# Nanobody mutations against an XRE-family HTH regulator, one candidate at a time

The target is a transcriptional regulator with an XRE-family HTH domain, from Bacillaceae.

Target sequence: MTMMVPSNLQRLRLAHNVTRLSMAKSLGITPQAYGNYENGRRQPNLTVLCKLADQFNVTLDELVGRTLQTRTSPSKGHFLHTGQLNENDVSKVSDFIDTLHRQSHYVDQNAVSS

Starting nanobody, numbered straight along the chain: QVQLQESGGGLVQAGGSLRLSCTTSGLTFSNYAGSWFRQAPGEEREFVGAINSRGDLTDYADSVKGRFTISRDNAKNTFYLQMNSLKTEDTAVYYCAALRVLPSGYGTILEYWGQGTQVTVSS

Here is the predicted structure of the unmutated complex.
Amino acid sequence: MTMMVPSNLQRLRLAHNVTRLSMAKSLGITPQAYGNYENGRRQPNLTVLCKLADQFNVTLDELVGRTLQTRTSPSKGHFLHTGQLNENDVSKVSDFIDTLHRQSHYVDQNAVSS
Amino acid sequence: QVQLQESGGGLVQAGGSLRLSCTTSGLTFSNYAGSWFRQAPGEEREFVGAINSRGDLTDYADSVKGRFTISRDNAKNTFYLQMNSLKTEDTAVYYCAALRVLPSGYGTILEYWGQGTQVTVSS
């Protein structure tokens, strides 16, 4: 698994419709310094990585590409970030996901036996 | 069901041009940024370029700037990669990807990849 920080920065910035200038201003650095993160000439330190992950609203693993097993399959599952929810609200989200699964899918015959 | 399918690859002489297409289905195309990657045998996957959902911001790897152009057609749900002035080192399997960060404060990355199309540049 190769970490893809430079390309993920470019893709996430574009996914947020943000220019390099605007991104650099938010970090308090020059556009050239930010551009060096995106082209791989400079590695962001942990503090900068955390700021970028927060700004893009992604985990560090998503930012660096660590959790991806393969990137060629469209059937890869999705993860939801529930860290700002209390336990009761996490339970409600889980229940709603279960409800959607029952409405959208047949019960898998292998899953019923457990 | 989300599908991305690359097409337009093939064999081309150095200095030539090709246009790759990535046709998508099963997603709300206008919400996704697009990107192209490539991978030569025995090498790591390399970023080629990206385009935002509106189509007004693009970015490219240094190795392809000035030669490659990414575009999109939201009416056709398709991303494009125009490759000009091709070199033998551009030989690779080219992959398209669609990426969206969910707008909620608890969102994550939605990311889908195509299966790739071979581009071979002969000298």

Everything below, structures and outcomes alike, is computed by a structure prediction model, and none of it has been confirmed by experiment.

## Y112F

Y112 sits late in CDR3 of the binder and has no steady contact with the target. The mutation to phenylalanine keeps the aromatic ring and drops the hydroxyl.

Provided Y112F is present, the binder's hold on the target is predicted to stay about the same, so the starting design remains the incumbent. F112 doesn't make a steady contact either. Elsewhere in CDR3, Y106 picks up the target's L80, while G105 loses its backbone H-bond to the target's N57. The likely reason for the flat result is that a side chain away from the target has little to lose with its hydroxyl.

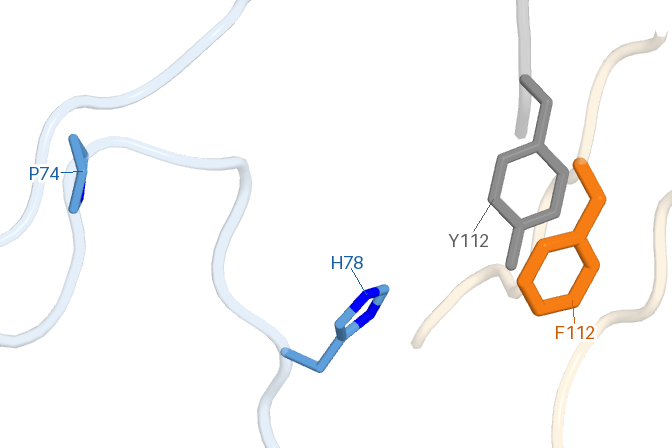
Close-up of Y112F, with the old side chain in gray, the new one in orange and the target's P74 and H78 in blue. Here and below, any dashes link polar atoms that lie close in one sampled model; a bond that most other predictions lack is treated as absent in the text.

## S35N

S35 is in CDR1, where its small side chain lies against the target's R11. Asparagine is larger and carries an amide in place of the hydroxyl.

The S35N variant's grip on the target is predicted to be tighter than before, a plain improvement, and it becomes the incumbent. N35 still lies against R11 and now hydrogen-bonds to it as well. Around it, D59 gains contact with L14, L99 with A15, and the backbone of L102 bonds to N57, while F37 lets go of S7 and L57 of L14. A reasonable inference is that the polar amide suits a charged, hydrogen-bonding arginine better than the shorter serine does.

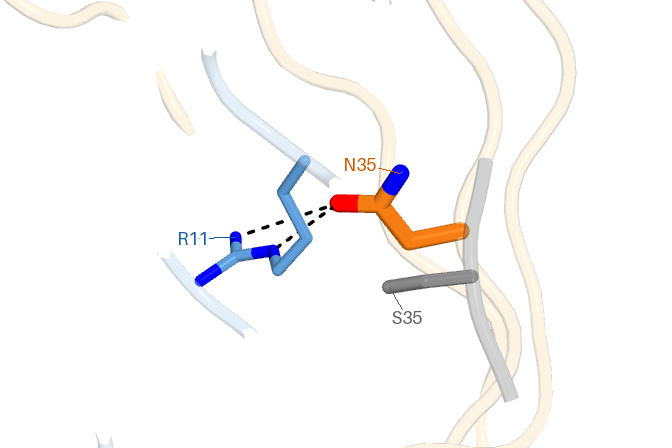
Close-up of S35N beside the target's R11.

## N52T + Y106G

This candidate changes two loops at once. N52, in CDR2, rests on the target's L14 and hydrogen-bonds to N17. Y106, in CDR3, only grazes N57 and H81. Threonine is a smaller polar residue, and glycine removes the tyrosine side chain altogether.

As a variant of the incumbent, N52T + Y106G is predicted to be a much weaker binder of the target, and the incumbent stays. The model can't settle on how this version docks, so there are no new contacts to read. Losing a whole aromatic side chain and gaining a flexible glycine may hurt the CDR3 loop, but the two mutations came together and the blame can't be divided.

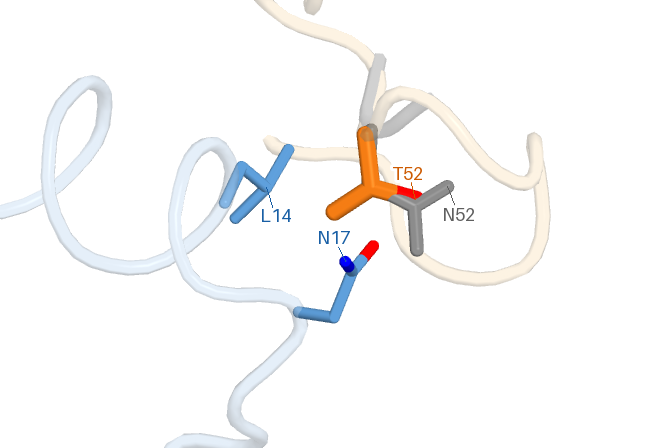
Close-up of N52T, the variant laid onto the earlier design's pose, with the target's L14 and N17.

## N52D + T108N

Position 52 again, this time with aspartate, which is close to asparagine in size but negatively charged. N52 starts with the same contacts as before: L14, plus an H-bond to N17. The partner mutation is in CDR3, where T108 has only slight contact with the target's N57, F79 and L80.

In silico, N52D + T108N should raise affinity for the target, again by a plain margin, and both mutations are carried forward in the new incumbent. D52 keeps its contact with L14 and N17 but not the H-bond, and N108 just grazes F79. Nearby, the backbone of S53 now hydrogen-bonds to N17 and L57 regains L14, though R54 loses N17. Those CDR2 gains may make up for the lost bond, but nothing here separates the effect of N52D from that of T108N.

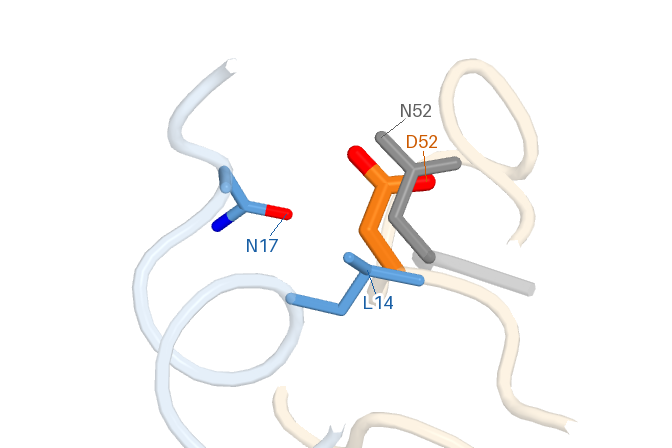
Close-up of N52D with the target's L14 and N17.

## L57F

L57 is a CDR2 residue with a lot of contact: it nestles against the target's L14, N17, V18 and T19. Phenylalanine is also nonpolar, but it swaps a branched chain for a larger, flat ring.

Provided L57F is present, the binder's hold on the target is predicted to loosen severely, and the incumbent stays. No reliable docked arrangement comes out of the model, so the ring's own contacts are unknown. Since both residues are hydrophobic, size and shape are the likelier problem: the space that takes leucine may not take a ring.

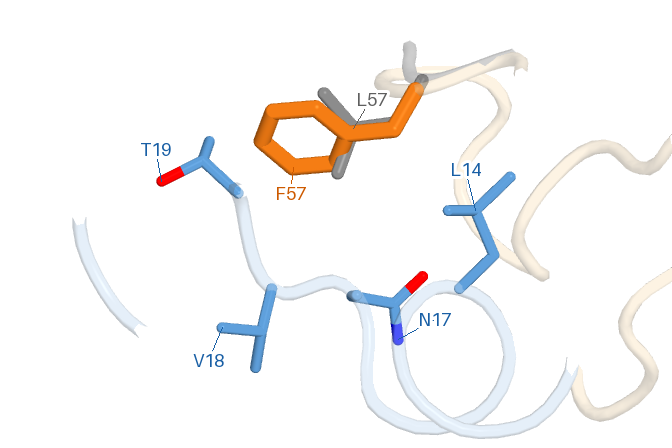
Close-up of L57F, the variant laid onto the earlier design's pose, with the target's L14, N17, V18 and T19.

## R54S + N108F

Both residues sit at the margins of the interface. R54, in CDR2, lightly brushes the target's N17, and N108, in CDR3, does the same with F79. The mutations trade a long, positively charged side chain for a short polar one, and a small polar side chain for a bulky aromatic one.

The R54S + N108F variant's grip on the target is predicted to be far looser than before, so neither mutation is kept. The predicted binding mode is lost, and contacts this slight don't explain so large a drop. A bulky nonpolar ring at 108 could be disruptive, but that is a guess, and the pair hides which mutation matters.

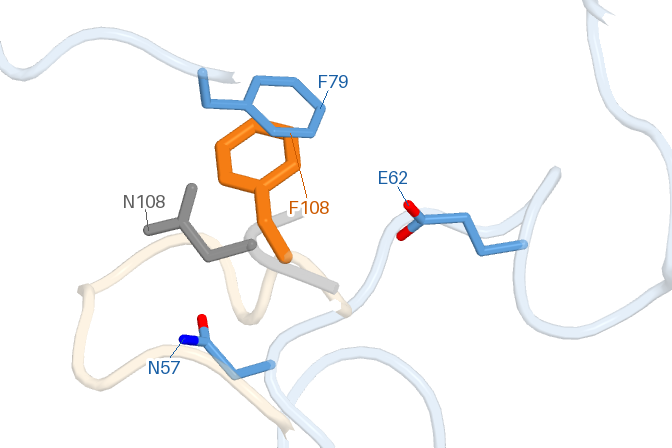
Close-up of N108F, the variant laid onto the earlier design's pose, with the target's N57, E62 and F79.

## S104T

S104 is in CDR3, with marginal contact to the target's N57 and H81. Threonine keeps the hydroxyl and adds a methyl group.

As a variant of the incumbent, S104T is predicted to be about as effective a binder of the target, and the incumbent doesn't change. T104 still skims N57 but not H81, and R54 in CDR2 gains contact with N17. The mutation is small and its position peripheral, which probably accounts for the flat result.

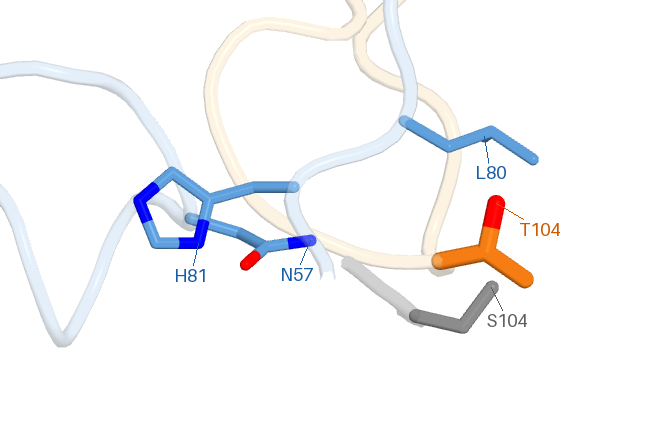
Close-up of S104T with the target's N57, L80 and H81.

## L110K

L110 lies in CDR3 and has no steady contact with the target. Lysine replaces a nonpolar side chain with a long, positively charged one.

In silico, L110K should raise affinity for the target, a plain gain, and it joins S35N, N52D and T108N in the incumbent. K110 makes no steady contact of its own. The one listed change is that R54 now rests against the target's N17. That is thin evidence for a mechanism, so the contacts leave this improvement largely unexplained.

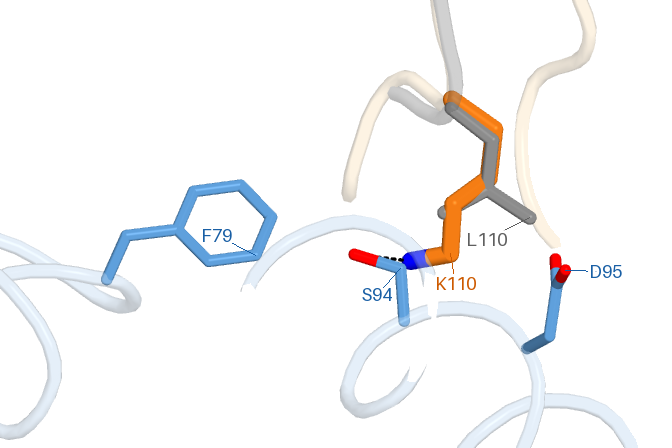
Close-up of L110K, the old binder laid onto the new pose, with the target's F79, S94 and D95.

## V101Q + G107Y

Two CDR3 mutations here. V101 sits against the target's H16, N57 and V58. G107 has no side chain to speak of and just skims N57, V58, T59 and E62. Glutamine brings a polar amide to the first position, and tyrosine brings a large ring to the second.

Provided V101Q + G107Y is present, the binder's hold on the target is predicted to loosen drastically, and the incumbent stays. The model finds no dependable pose. Either change could plausibly do it, a polar group replacing a nonpolar contact or a ring forced in where glycine runs close to the target, and this candidate can't tell them apart.

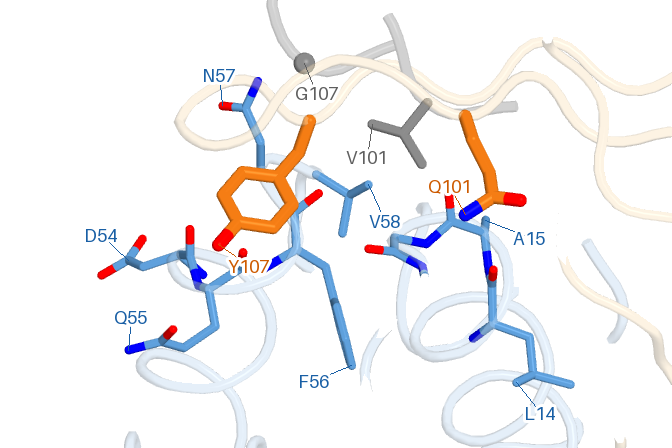
Close-up of V101Q and G107Y, the variant laid onto the earlier design's pose, with the target's L14, A15, H16, N17, D54, Q55, F56, N57 and V58.

## Y112K

Back to Y112, still without a steady target contact. Lysine removes the ring and adds a positive charge.

The Y112K variant's grip on the target is predicted to be neither clearly tighter nor looser than before, and the incumbent stays. K112 remains out of steady contact. Y106 gains the target's H81, and the side chain of N108 hydrogen-bonds to the backbone of N57, yet these extras don't lift the overall result. With no contact at 112 to break, tolerance of the swap is unsurprising.

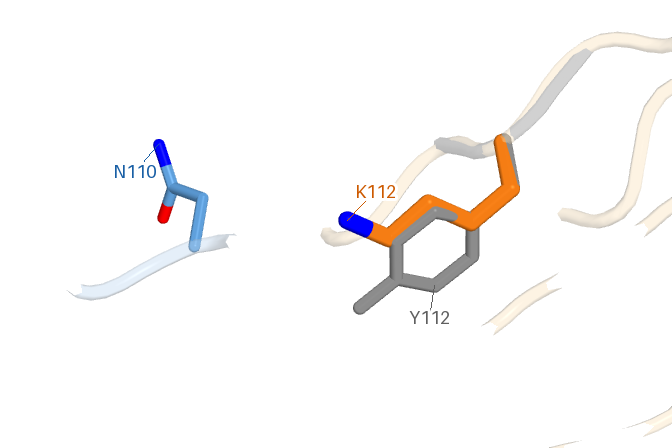
Close-up of Y112K, the old binder laid onto the new pose, with the target's N110.

## E111D

E111, in CDR3, forms a salt bridge with the target's R11. Aspartate has the same negative charge on a side chain one carbon shorter.

As a variant of the incumbent, E111D is predicted to be a far weaker binder of the target, so glutamate stays. The docked pose is no longer trustworthy. Because the charge is unchanged, reach is the natural suspect: the shorter acid may not extend far enough to pair with R11.

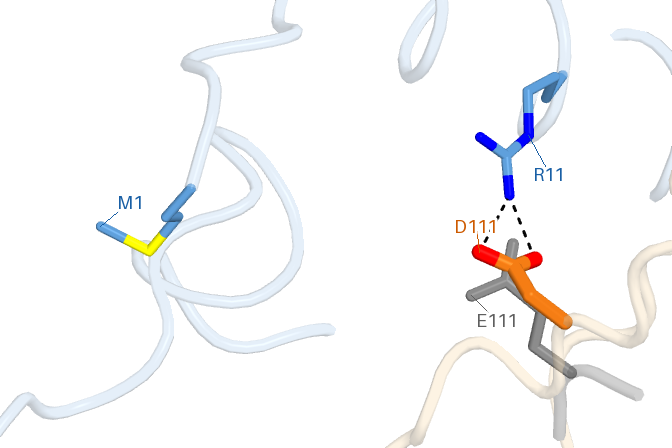
Close-up of E111D with the target's M1 and R11.

## D59L

D59 is the busiest polar residue in CDR2. It hydrogen-bonds to the target's Q10 and lies against it, forms salt bridges with R13 and R20, and sits near E38, which carries the same negative charge. Leucine is similar in size but has no charge and no hydrogen-bonding group.

In silico, D59L should lower affinity for the target by a large margin, and the incumbent stays. The model loses its confident placement of the binder. Leucine would relieve the repulsion from E38, but it can't pair with two arginines, and that loss probably dominates.

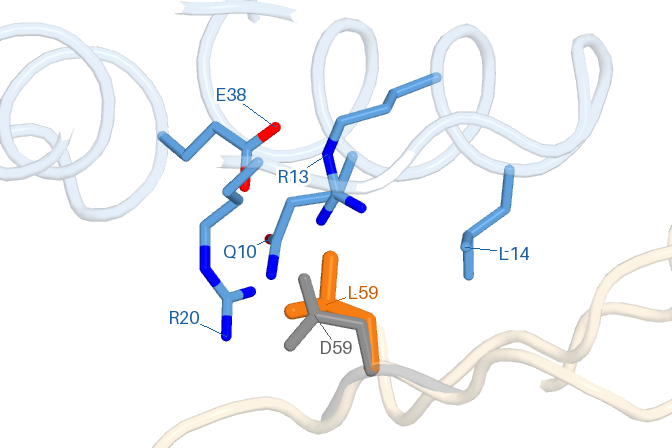
Close-up of D59L, the variant laid onto the earlier design's pose, with the target's Q10, R13, L14, R20 and E38.

## Y112W

Another aromatic at 112: tryptophan is bulkier than the tyrosine it replaces, which still has no steady contact with the target.

Provided Y112W is present, the binder's hold on the target is predicted to stay about where it was, and the incumbent is unchanged. W112 makes no steady contact, and no others are gained or lost. Extra bulk seems to matter little at a spot that doesn't engage the target.

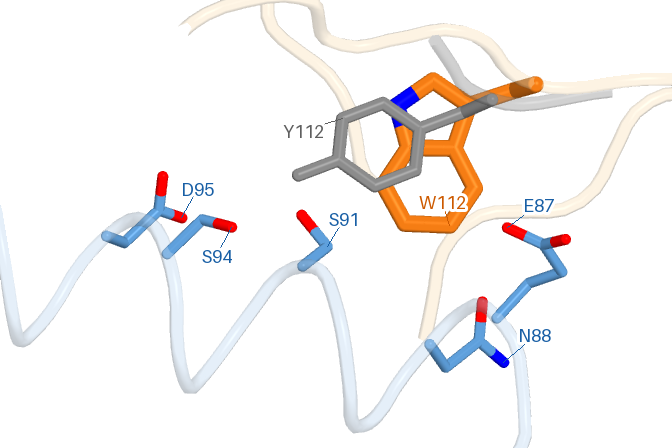
Close-up of Y112W with the target's E87, N88, S91, S94 and D95.

## S104T, with K110 in place

This is the earlier CDR3 mutation, now tried on the incumbent that carries L110K. S104 has slight contact with the target's N57.

The S104T variant's grip on the target is predicted to be much the same as before, and serine stays. T104 skims N57 just as S104 did. One added methyl at the edge of the interface probably has little to act on.

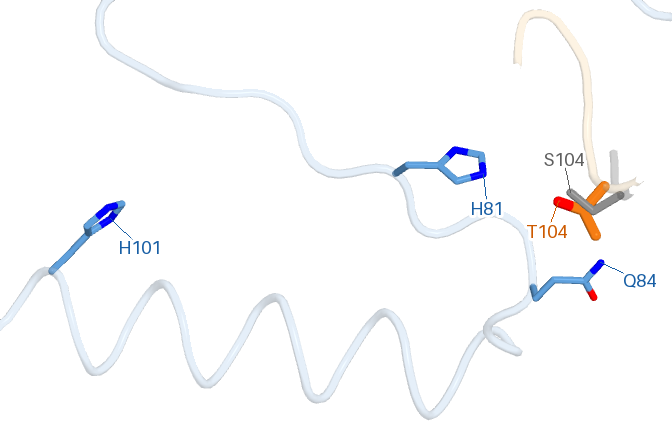
Close-up of S104T with the target's H81, Q84 and H101.

## D52L

D52 lies against the target's L14 and N17. Leucine is about the same size, but nonpolar.

As a variant of the incumbent, D52L is predicted to be a much weaker binder of the target, and aspartate stays. No credible pose is recovered. Leucine ought to get along with L14, so the likelier trouble is putting a purely nonpolar side chain beside the polar N17.

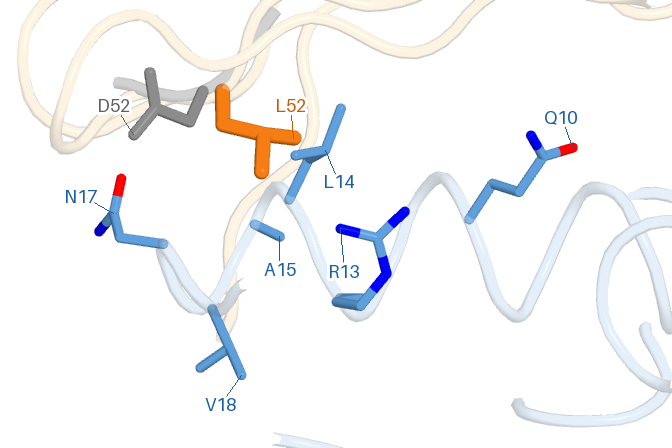
Close-up of D52L, the variant laid onto the earlier design's pose, with the target's Q10, R13, L14, A15, N17 and V18.

## Y112D

One more mutation at the contact-free position 112: aspartate is small and negatively charged.

In silico, Y112D should lower affinity for the target severely, and the incumbent stays. The model no longer places the binder with confidence. There was no steady contact to lose, so the contacts don't explain this. Phenylalanine, lysine and tryptophan are all tolerated here, which makes the negative charge a suspect, though not a proven one.

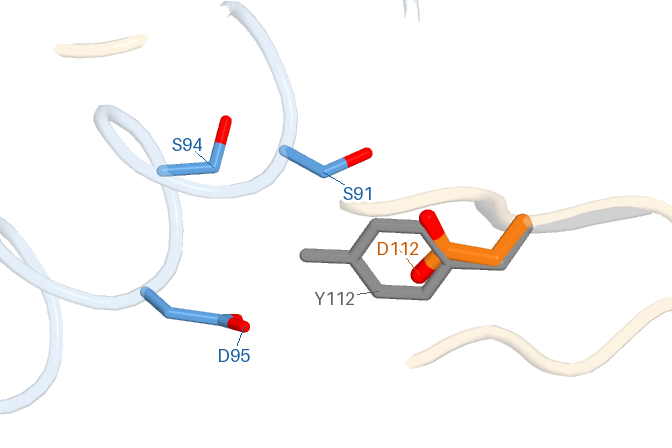
Close-up of Y112D, the variant laid onto the earlier design's pose, with the target's S91, S94 and D95.

## N35W + D52S

N35 hydrogen-bonds to the target's R11 and rests against it; D52 touches L14 and N17. Tryptophan is far bulkier than asparagine, and serine is shorter than aspartate and uncharged.

Provided N35W + D52S is present, the binder's hold on the target is predicted to loosen greatly, and the incumbent stays. The binding mode isn't resolved with any confidence. Tryptophan's bulk may not fit where the compact amide did, but D52S could contribute too, and the pair doesn't separate them.

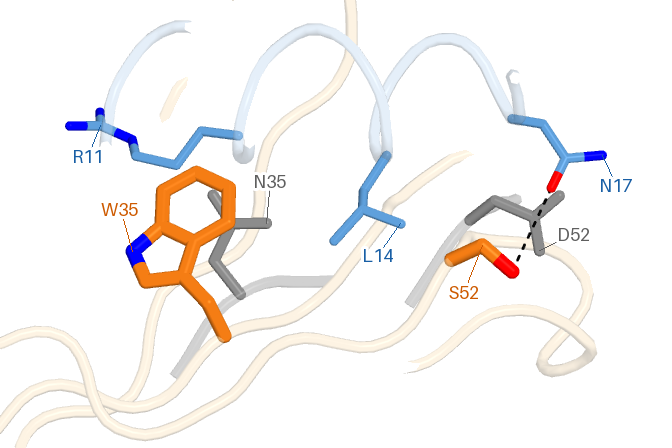
Close-up of N35W and D52S with the target's R11, L14 and N17.

## The overall best

The best design is the last incumbent, carrying S35N, N52D, T108N and L110K. It is predicted to bind far better than the starting nanobody.

Final sequence: QVQLQESGGGLVQAGGSLRLSCTTSGLTFSNYAGNWFRQAPGEEREFVGAIDSRGDLTDYADSVKGRFTISRDNAKNTFYLQMNSLKTEDTAVYYCAALRVLPSGYGNIKEYWGQGTQVTVSS

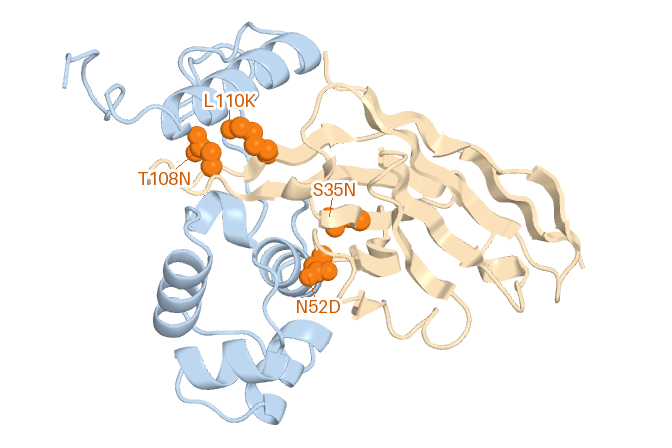
The whole final complex, with the target in pale blue, the binder in pale orange and the side chains that differ from the start as orange spheres.

## What this target wants from a binder

The predictions favor matching the target's positive charges first. D59 faces R13 and R20, and E111 faces R11. Removing the charge at 59 or shortening the acid at 111 is each predicted to be very costly on its own, so keep aspartate at 59 and glutamate at 111. At 35, a compact polar side chain that can hydrogen-bond to R11 looks best. Asparagine beats serine there, while tryptophan fails only in company with D52S.

The second theme is the patch around the target's L14, N17, V18 and T19. Leucine at 57 suits it, and phenylalanine doesn't. At 52, aspartate is the favored choice, although its gain arrived together with T108N. Leucine fails there alone; threonine and serine fail only in pairs. V101, against H16, N57 and V58, is probably best left small and nonpolar, and G107 left as glycine, but those two were only changed together.

Away from the main contacts there is more freedom, with limits. Position 104 accepts serine or threonine. Position 112 accepts aromatics or lysine, but the predictions warn against aspartate. Lysine at 110 helps for reasons the contacts don't show. R54 and N108 are safest left alone, since changing both at once is predicted to be very damaging despite their light contacts.